The target is a DUF2087 domain-containing protein from Listeriaceae.

Target sequence: MKYTEAEAELLKRHTKNGRIQTLPRKPSKQKILLQIIIRDFENGKVYNEQEVNSVLMRWYDDYVILRRSLVDAKLLNREDDGSSYVVNLDLYKEA

Starting nanobody, numbered sequentially: QLQLQESGPGLVKPSETLSLTCTVSGGSISSGYYIWGWIRQPPGKGLEWIGDIFQSRSTRYNPSLENRVTISVDTSKNQFSLKLSSVTAADTAVYYCARGSGGGGGPDAFDVRGQGTLVTVSS

Predicted starting complex, target first:
Amino acid sequence: MKYTEAEAELLKRHTKNGRIQTLPRKPSKQKILLQIIIRDFENGKVYNEQEVNSVLMRWYDDYVILRRSLVDAKLLNREDDGSSYVVNLDLYKEA
Amino acid sequence: QLQLQESGPGLVKPSETLSLTCTVSGGSISSGYYIWGWIRQPPGKGLEWIGDIFQSRSTRYNPSLENRVTISVDTSKNQFSLKLSSVTAADTAVYYCARGSGGGGGPDAFDVRGQGTLVTVSS
């Protein structure tokens, strides 16, 4: 899975050794970062919150802000039971 | 106990592809919330993170390596691999495969590491 130029530039600026150092402040750049991060999630798999946090802590110590951002960006959907998460299926319809 | 062993050619010609395999014993690469990755140490320099793979499917790569890196998994052999294309003399280094449990960053994020294998890029 290779990075576009925009993705590589963002990662060079905001990460060191795979870890986020600073979150992008511009919404468009934040969306790009979140779209990179969501690739760690398996399509169709149901995650509990602890599992989501375990995935996100690879990227950032403040994984709660990442989880909230992914839900707000509609990349990760919280299920009706309030404790389950799945990747937004529409993610794979966009090119 | 978990053990990792690197294997592959120690000499690679410029412009060709460096290819290494890590064989994992004493644990499964497909279980848990571990990353499995590659780091390297060029002569006289510090450790550099190359990339890792999560749950046998999701990869992260050092963007400074310009999309030349591919990491893949063969779960049936309990192995993961590194391919680094278009190599130059700057890619000469000791290459280590490693496992990390998440958290932390870079080479220090890995808690188990192989003994390393020297790969020299030379005509």

All structures and changes in binding here are predictions, not measurements.

## Variant 1: Tyr61Asp

With Tyr61Asp in the binder's CDR2, computed binding goes up. Tyr61 offers only a backbone hydrogen bond to target Tyr3. Asp61 keeps that bond and also packs against target Lys2 and Tyr3, perhaps because a short, negative side chain suits the nearby lysine. This variant becomes the parent, the design on which further edits are made.

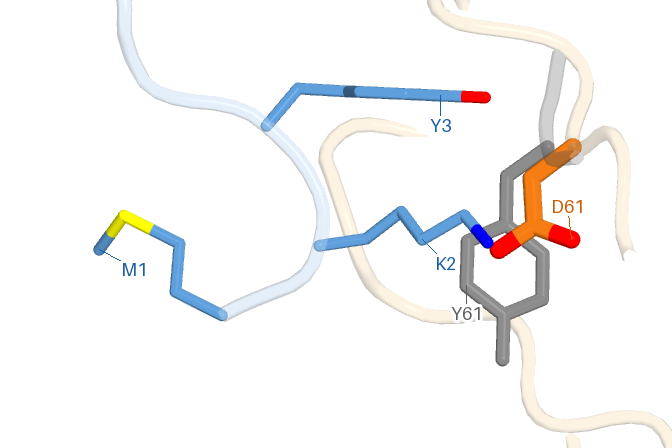
Tyr61Asp, with the old side chain in gray, the new one in orange, and target Met1, Lys2 and Tyr3 in blue. Throughout, dashed lines are the polar contacts of just the one model drawn; the text goes by what most predictions agree on, which may be fewer bonds.

## Variant 2: Arg60Tyr

Arg60Tyr in CDR2 is predicted to destabilize the complex greatly. Binder Arg60 hydrogen bonds to the backbones of target Gly18 and Arg58 and lies against both residues and Trp59. The variant cannot be placed reliably on the target, possibly because a single hydroxyl cannot bridge backbone groups as arginine's guanidinium can. Arg60 stays.

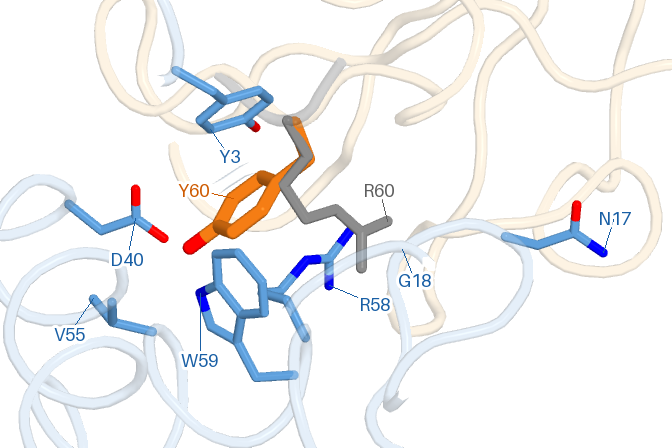
Arg60Tyr overlaid on the parent's pose, near target Gly18, Arg58 and Trp59.

## Variant 3: Tyr33Thr

Tyr33Thr in CDR1 leaves computed binding about the same. Tyr33 rests against target Ser54, while the smaller threonine makes no lasting contact. Elsewhere, binder Asn67 gains a backbone hydrogen bond to target Lys2. The ring seems dispensable, but the parent is unchanged.

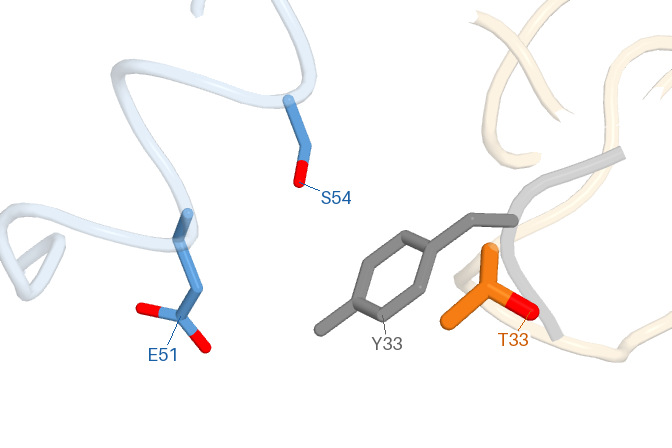
Tyr33Thr beside target Glu51 and Ser54.

## Variant 4: Tyr33His

The Tyr33His variant is predicted to bind about as tightly as the parent. Histidine is aromatic but also loses touch with target Ser54, which again suggests that this contact contributes little. Tyr33 remains.

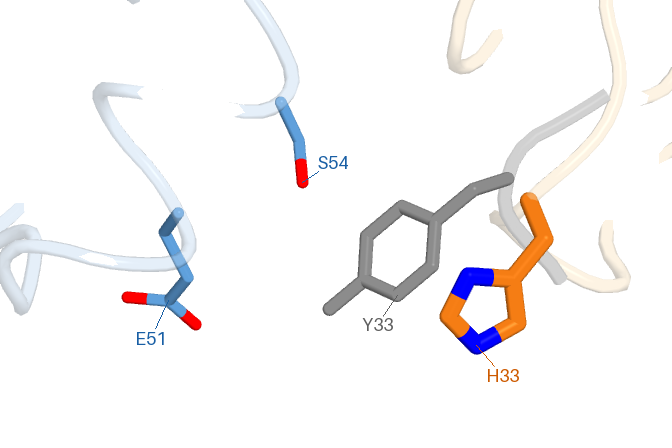
Tyr33His beside target Glu51 and Ser54.

## Variant 5: Gly100Trp

With Gly100Trp in CDR3, computed binding goes up sharply. Neither residue touches the target consistently, and hydrogen bonds are lost from binder Arg57 to the target Phe41 backbone and between the backbones of binder Gly106 and target Asn17. The contacts therefore do not explain the gain. Replacing a flexible glycine with a bulky residue might restrict the loop's shape, but that is conjecture. The parent now carries Tyr61Asp/Gly100Trp.

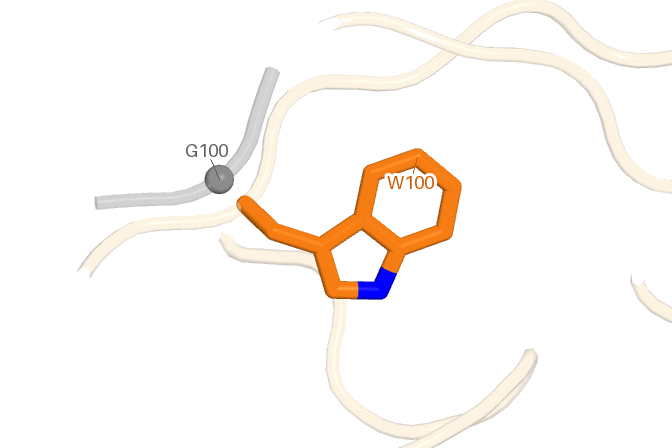
Gly100Trp, with no target residue close enough to be drawn.

## Variant 6: Arg60Leu

The Arg60Leu variant is predicted to bind far more weakly, and its position on the target is uncertain. Leucine could imitate the nonpolar stem of arginine, but its side chain cannot hydrogen bond to the backbones of target Gly18 and Arg58. Hydrophobicity alone appears insufficient, and the edit is dropped.

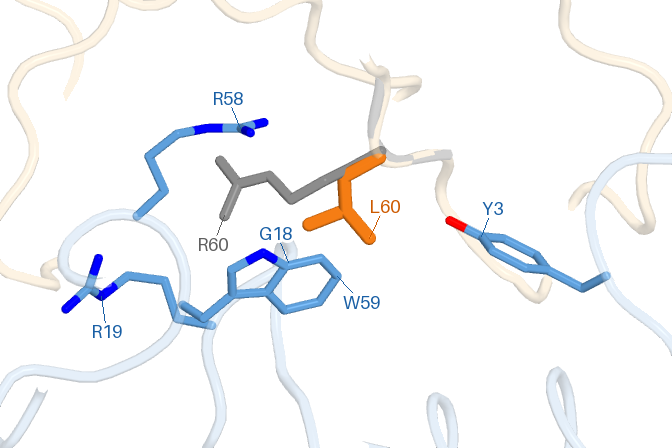
Arg60Leu superimposed on the parent's pose, near target Gly18, Arg58 and Trp59.

## Variant 7: Gly106Tyr

Gly106Tyr in CDR3 is predicted to destabilize the complex substantially. Gly106 only grazes target Asn17, whereas tyrosine packs against target Arg19 and hydrogen bonds to it.

Contacts at the target's N-terminus also rearrange. Binder Thr59 loses its hydrogen bonds to target Lys2, and binder Asp61 its packing there. Both now bond to the target Met1 backbone, while binder Asn67 gains a backbone bond to Lys2. This exchange, or the loss of glycine's flexibility, may outweigh the new Arg19 contact. Gly106 is retained.

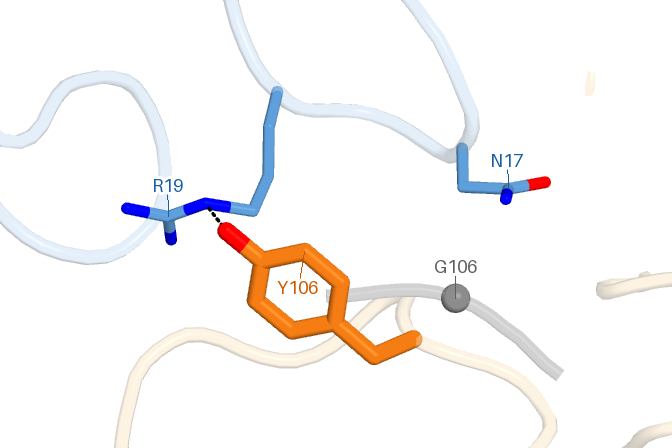
Gly106Tyr with target Asn17 and Arg19.

## Variant 8: Arg60Tyr

When Arg60Tyr is made on the parent carrying Trp100, computed binding goes down steeply. Again no dependable binding mode emerges, so Trp100 apparently cannot make up for the arginine's contacts with target Gly18, Arg58 and Trp59. The parent stands.

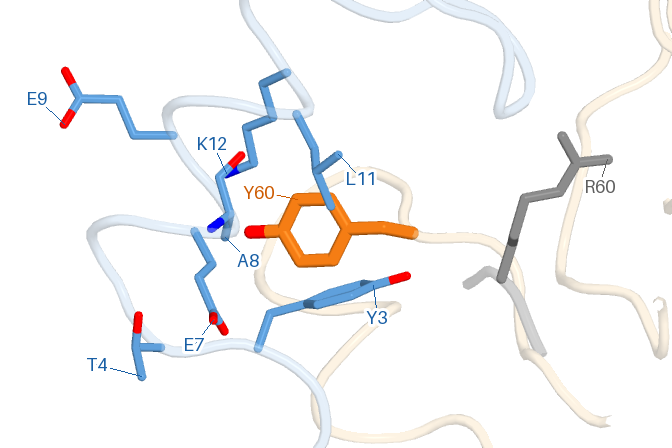
Arg60Tyr laid onto the parent's pose, with target residues including Tyr3, Ala8, Leu11 and Lys12.

## Variant 9: Arg57Glu

With Arg57Glu in CDR2, the nanobody is predicted to bind more weakly. Arg57 hydrogen bonds to the backbone of target Asp40 and lies against Glu42. Glutamate holds neither contact, probably because it is shorter, lacks arginine's donors and faces an acidic patch. Binder Ser58 gains a hydrogen bond to target Asp40, which evidently does not compensate. Arg57 stays.

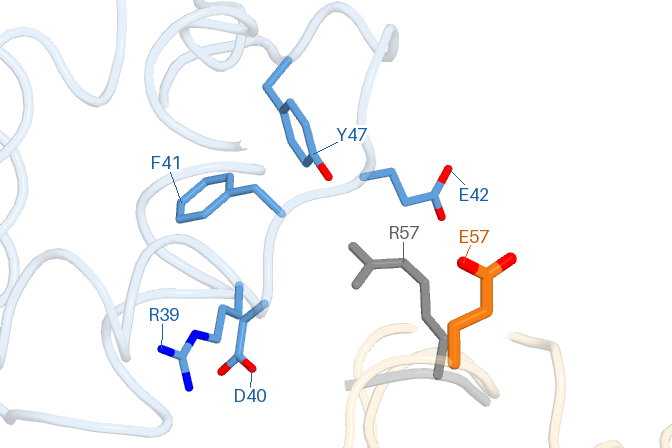
Arg57Glu near target Asp40, Phe41 and Glu42.

## Variant 10: Ser58Arg

Computed binding goes down a long way with Ser58Arg in the binder's CDR2. Both residues pack against target Asp40, but only serine hydrogen bonds to its backbone. Binder Thr59 also loses its backbone bond to target Lys2, and binder Asp61 its packing with target Tyr3. A small polar side chain seems to matter more here than an opposite charge, and the edit is discarded.

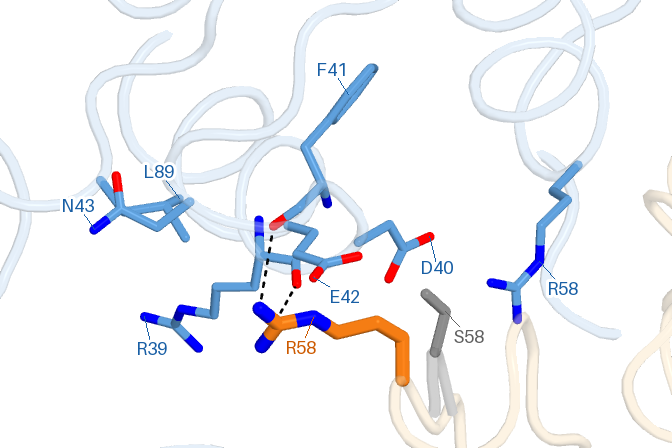
Binder Ser58Arg among target residues including Arg39, Asp40, Glu42 and Arg58.

## Variant 11: Asp61Thr

Asp61Thr in CDR2 is predicted to destabilize the complex. Like the original tyrosine, threonine makes the backbone hydrogen bond to target Tyr3 without packing against Lys2 or Tyr3. Binder Thr59 also loses its bonds to target Lys2, and binder Asn67 its contact with target Met1. Both neutral residues trail aspartate, consistent with its charge helping to hold the target's N-terminus. Asp61 is kept.

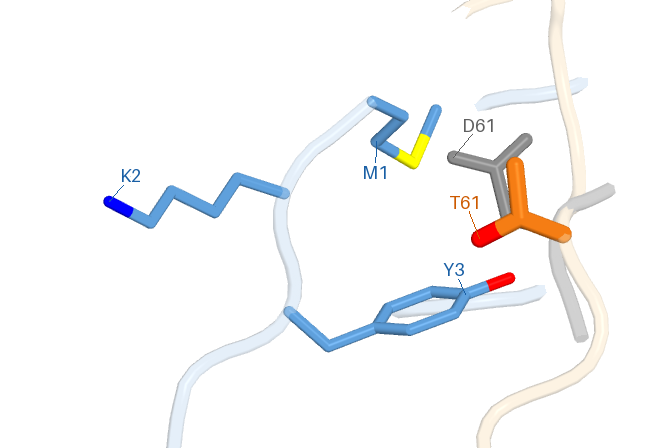
Asp61Thr with target Met1, Lys2 and Tyr3.

## Variant 12: Arg60Gln

The Arg60Gln variant is predicted to bind much more weakly and has no well-defined placement. Glutamine can donate hydrogen bonds, but it is shorter than arginine and uncharged, so it may fail to span the backbones of target Gly18 and Arg58. The parent is unchanged.

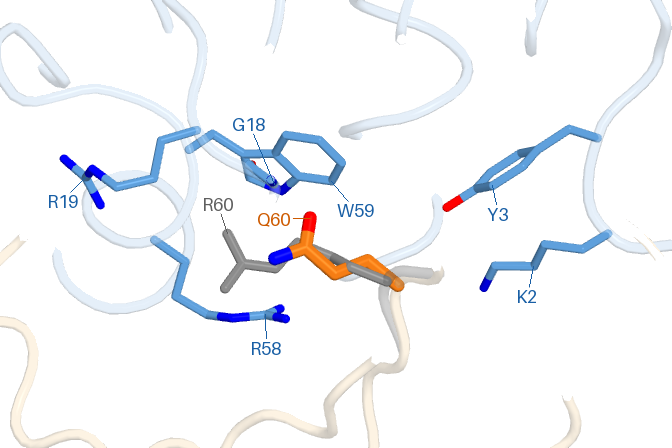
Arg60Gln overlaid on the parent's pose, near target Gly18, Arg58 and Trp59.

## Variant 13: Gly104Ser

With Gly104Ser in CDR3, computed binding goes down. Either residue merely brushes target Arg19, so the local contacts do not explain the drop, although binder Asp61 loses its packing with target Tyr3. The loop may need backbone angles that glycine adopts more easily. Gly104 remains.

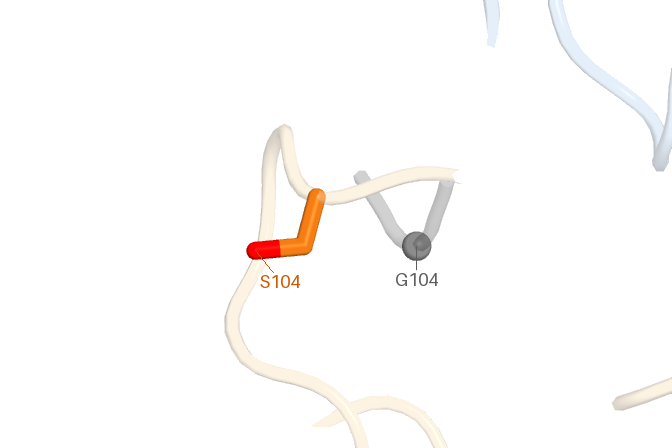
Gly104Ser, with no target residue near enough to be shown.

## Variant 14: Arg60Trp

Arg60Trp is predicted to destabilize the complex severely, leaving no trustworthy pose from which to read contacts. A rigid indole presumably cannot reproduce arginine's bonds to the target backbone. Like the other replacements, it removes a positive charge close to target Arg58, yet any relief from repulsion seems minor beside what is lost. Arg60 is retained.

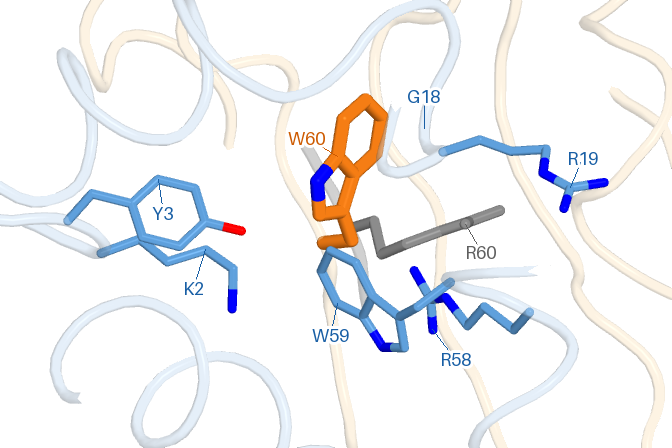
Arg60Trp with target residues including Gly18, Arg58 and Trp59.

## Variant 15: Phe54Glu

With Phe54Glu in CDR2, the nanobody is predicted to bind far more weakly. The phenyl ring sits against target Ser54, Val55 and Arg58, while glutamate hardly reaches Arg58. The binder shifts, and its Thr59 and Asp61 lose their contacts with target Lys2. This helical surface appears to prefer broad nonpolar packing to a countercharge, and Phe54 stays.

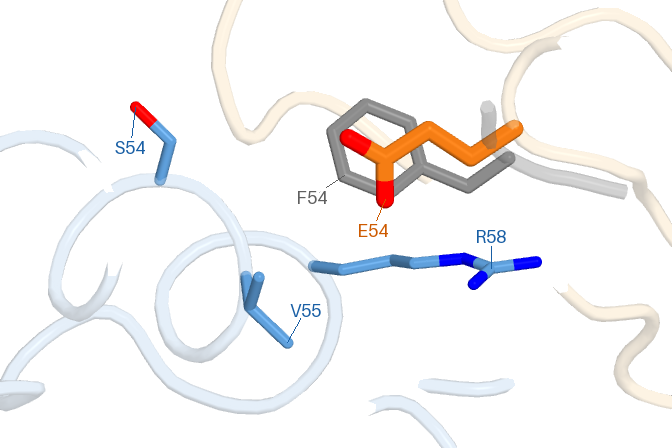
Binder Phe54Glu against target Ser54, Val55 and Arg58.

## Variant 16: Pro107Met

Computed binding goes down with Pro107Met in CDR3. Both residues lie against target Asn17. Elsewhere, binder Asn67 gains packing with target Lys2 and binder Asp61 loses it with target Tyr3. These changes give no clear explanation, though proline's rigidity may help shape the glycine-rich loop. The edit is not kept.

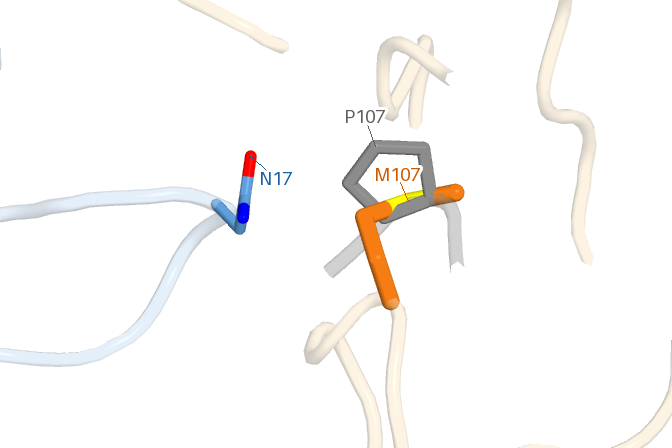
Pro107Met beside target Asn17.

## The final design and what the target favors

The best design is Tyr61Asp/Gly100Trp, predicted to bind far more tightly than the starting nanobody, with moderate confidence in its modelled interface.

Final sequence: QLQLQESGPGLVKPSETLSLTCTVSGGSISSGYYIWGWIRQPPGKGLEWIGDIFQSRSTRDNPSLENRVTISVDTSKNQFSLKLSSVTAADTAVYYCARWSGGGGGPDAFDVRGQGTLVTVSS

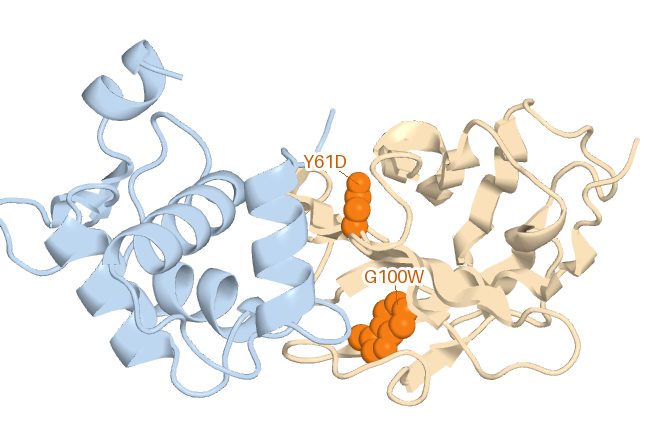
The final complex, with the target in pale blue, the binder in pale orange, and the Asp61 and Trp100 side chains as orange spheres.

The predictions favor an interface built around the binder's CDR2. They call for arginine at 60 to bridge the backbones of target Gly18 and Arg58, and a nonpolar ring at 54 against target Ser54, Val55 and Arg58. Binder Arg57 and the small, polar Ser58 suit the acidic patch around target Asp40. Aspartate is preferred at 61, where it joins binder Thr59 and Asn67 along the target's N-terminus. Salt bridges from binder Asp52 to target Arg58 and from binder Glu66 to target Lys12 are modelled but untested, as is packing by binder Ile35, Trp49 and Pro63.

In CDR3, the predictions favor tryptophan at 100 despite its lack of steady target contact, together with Gly104, Gly106 and Pro107. CDR1 position 33 tolerates both threonine and histidine. The changes to avoid, by these predictions, are replacing Arg60, putting glutamate at 54 or 57, and adding bulk at 58, 104 or 106, even where a new contact or an opposite charge looks attractive.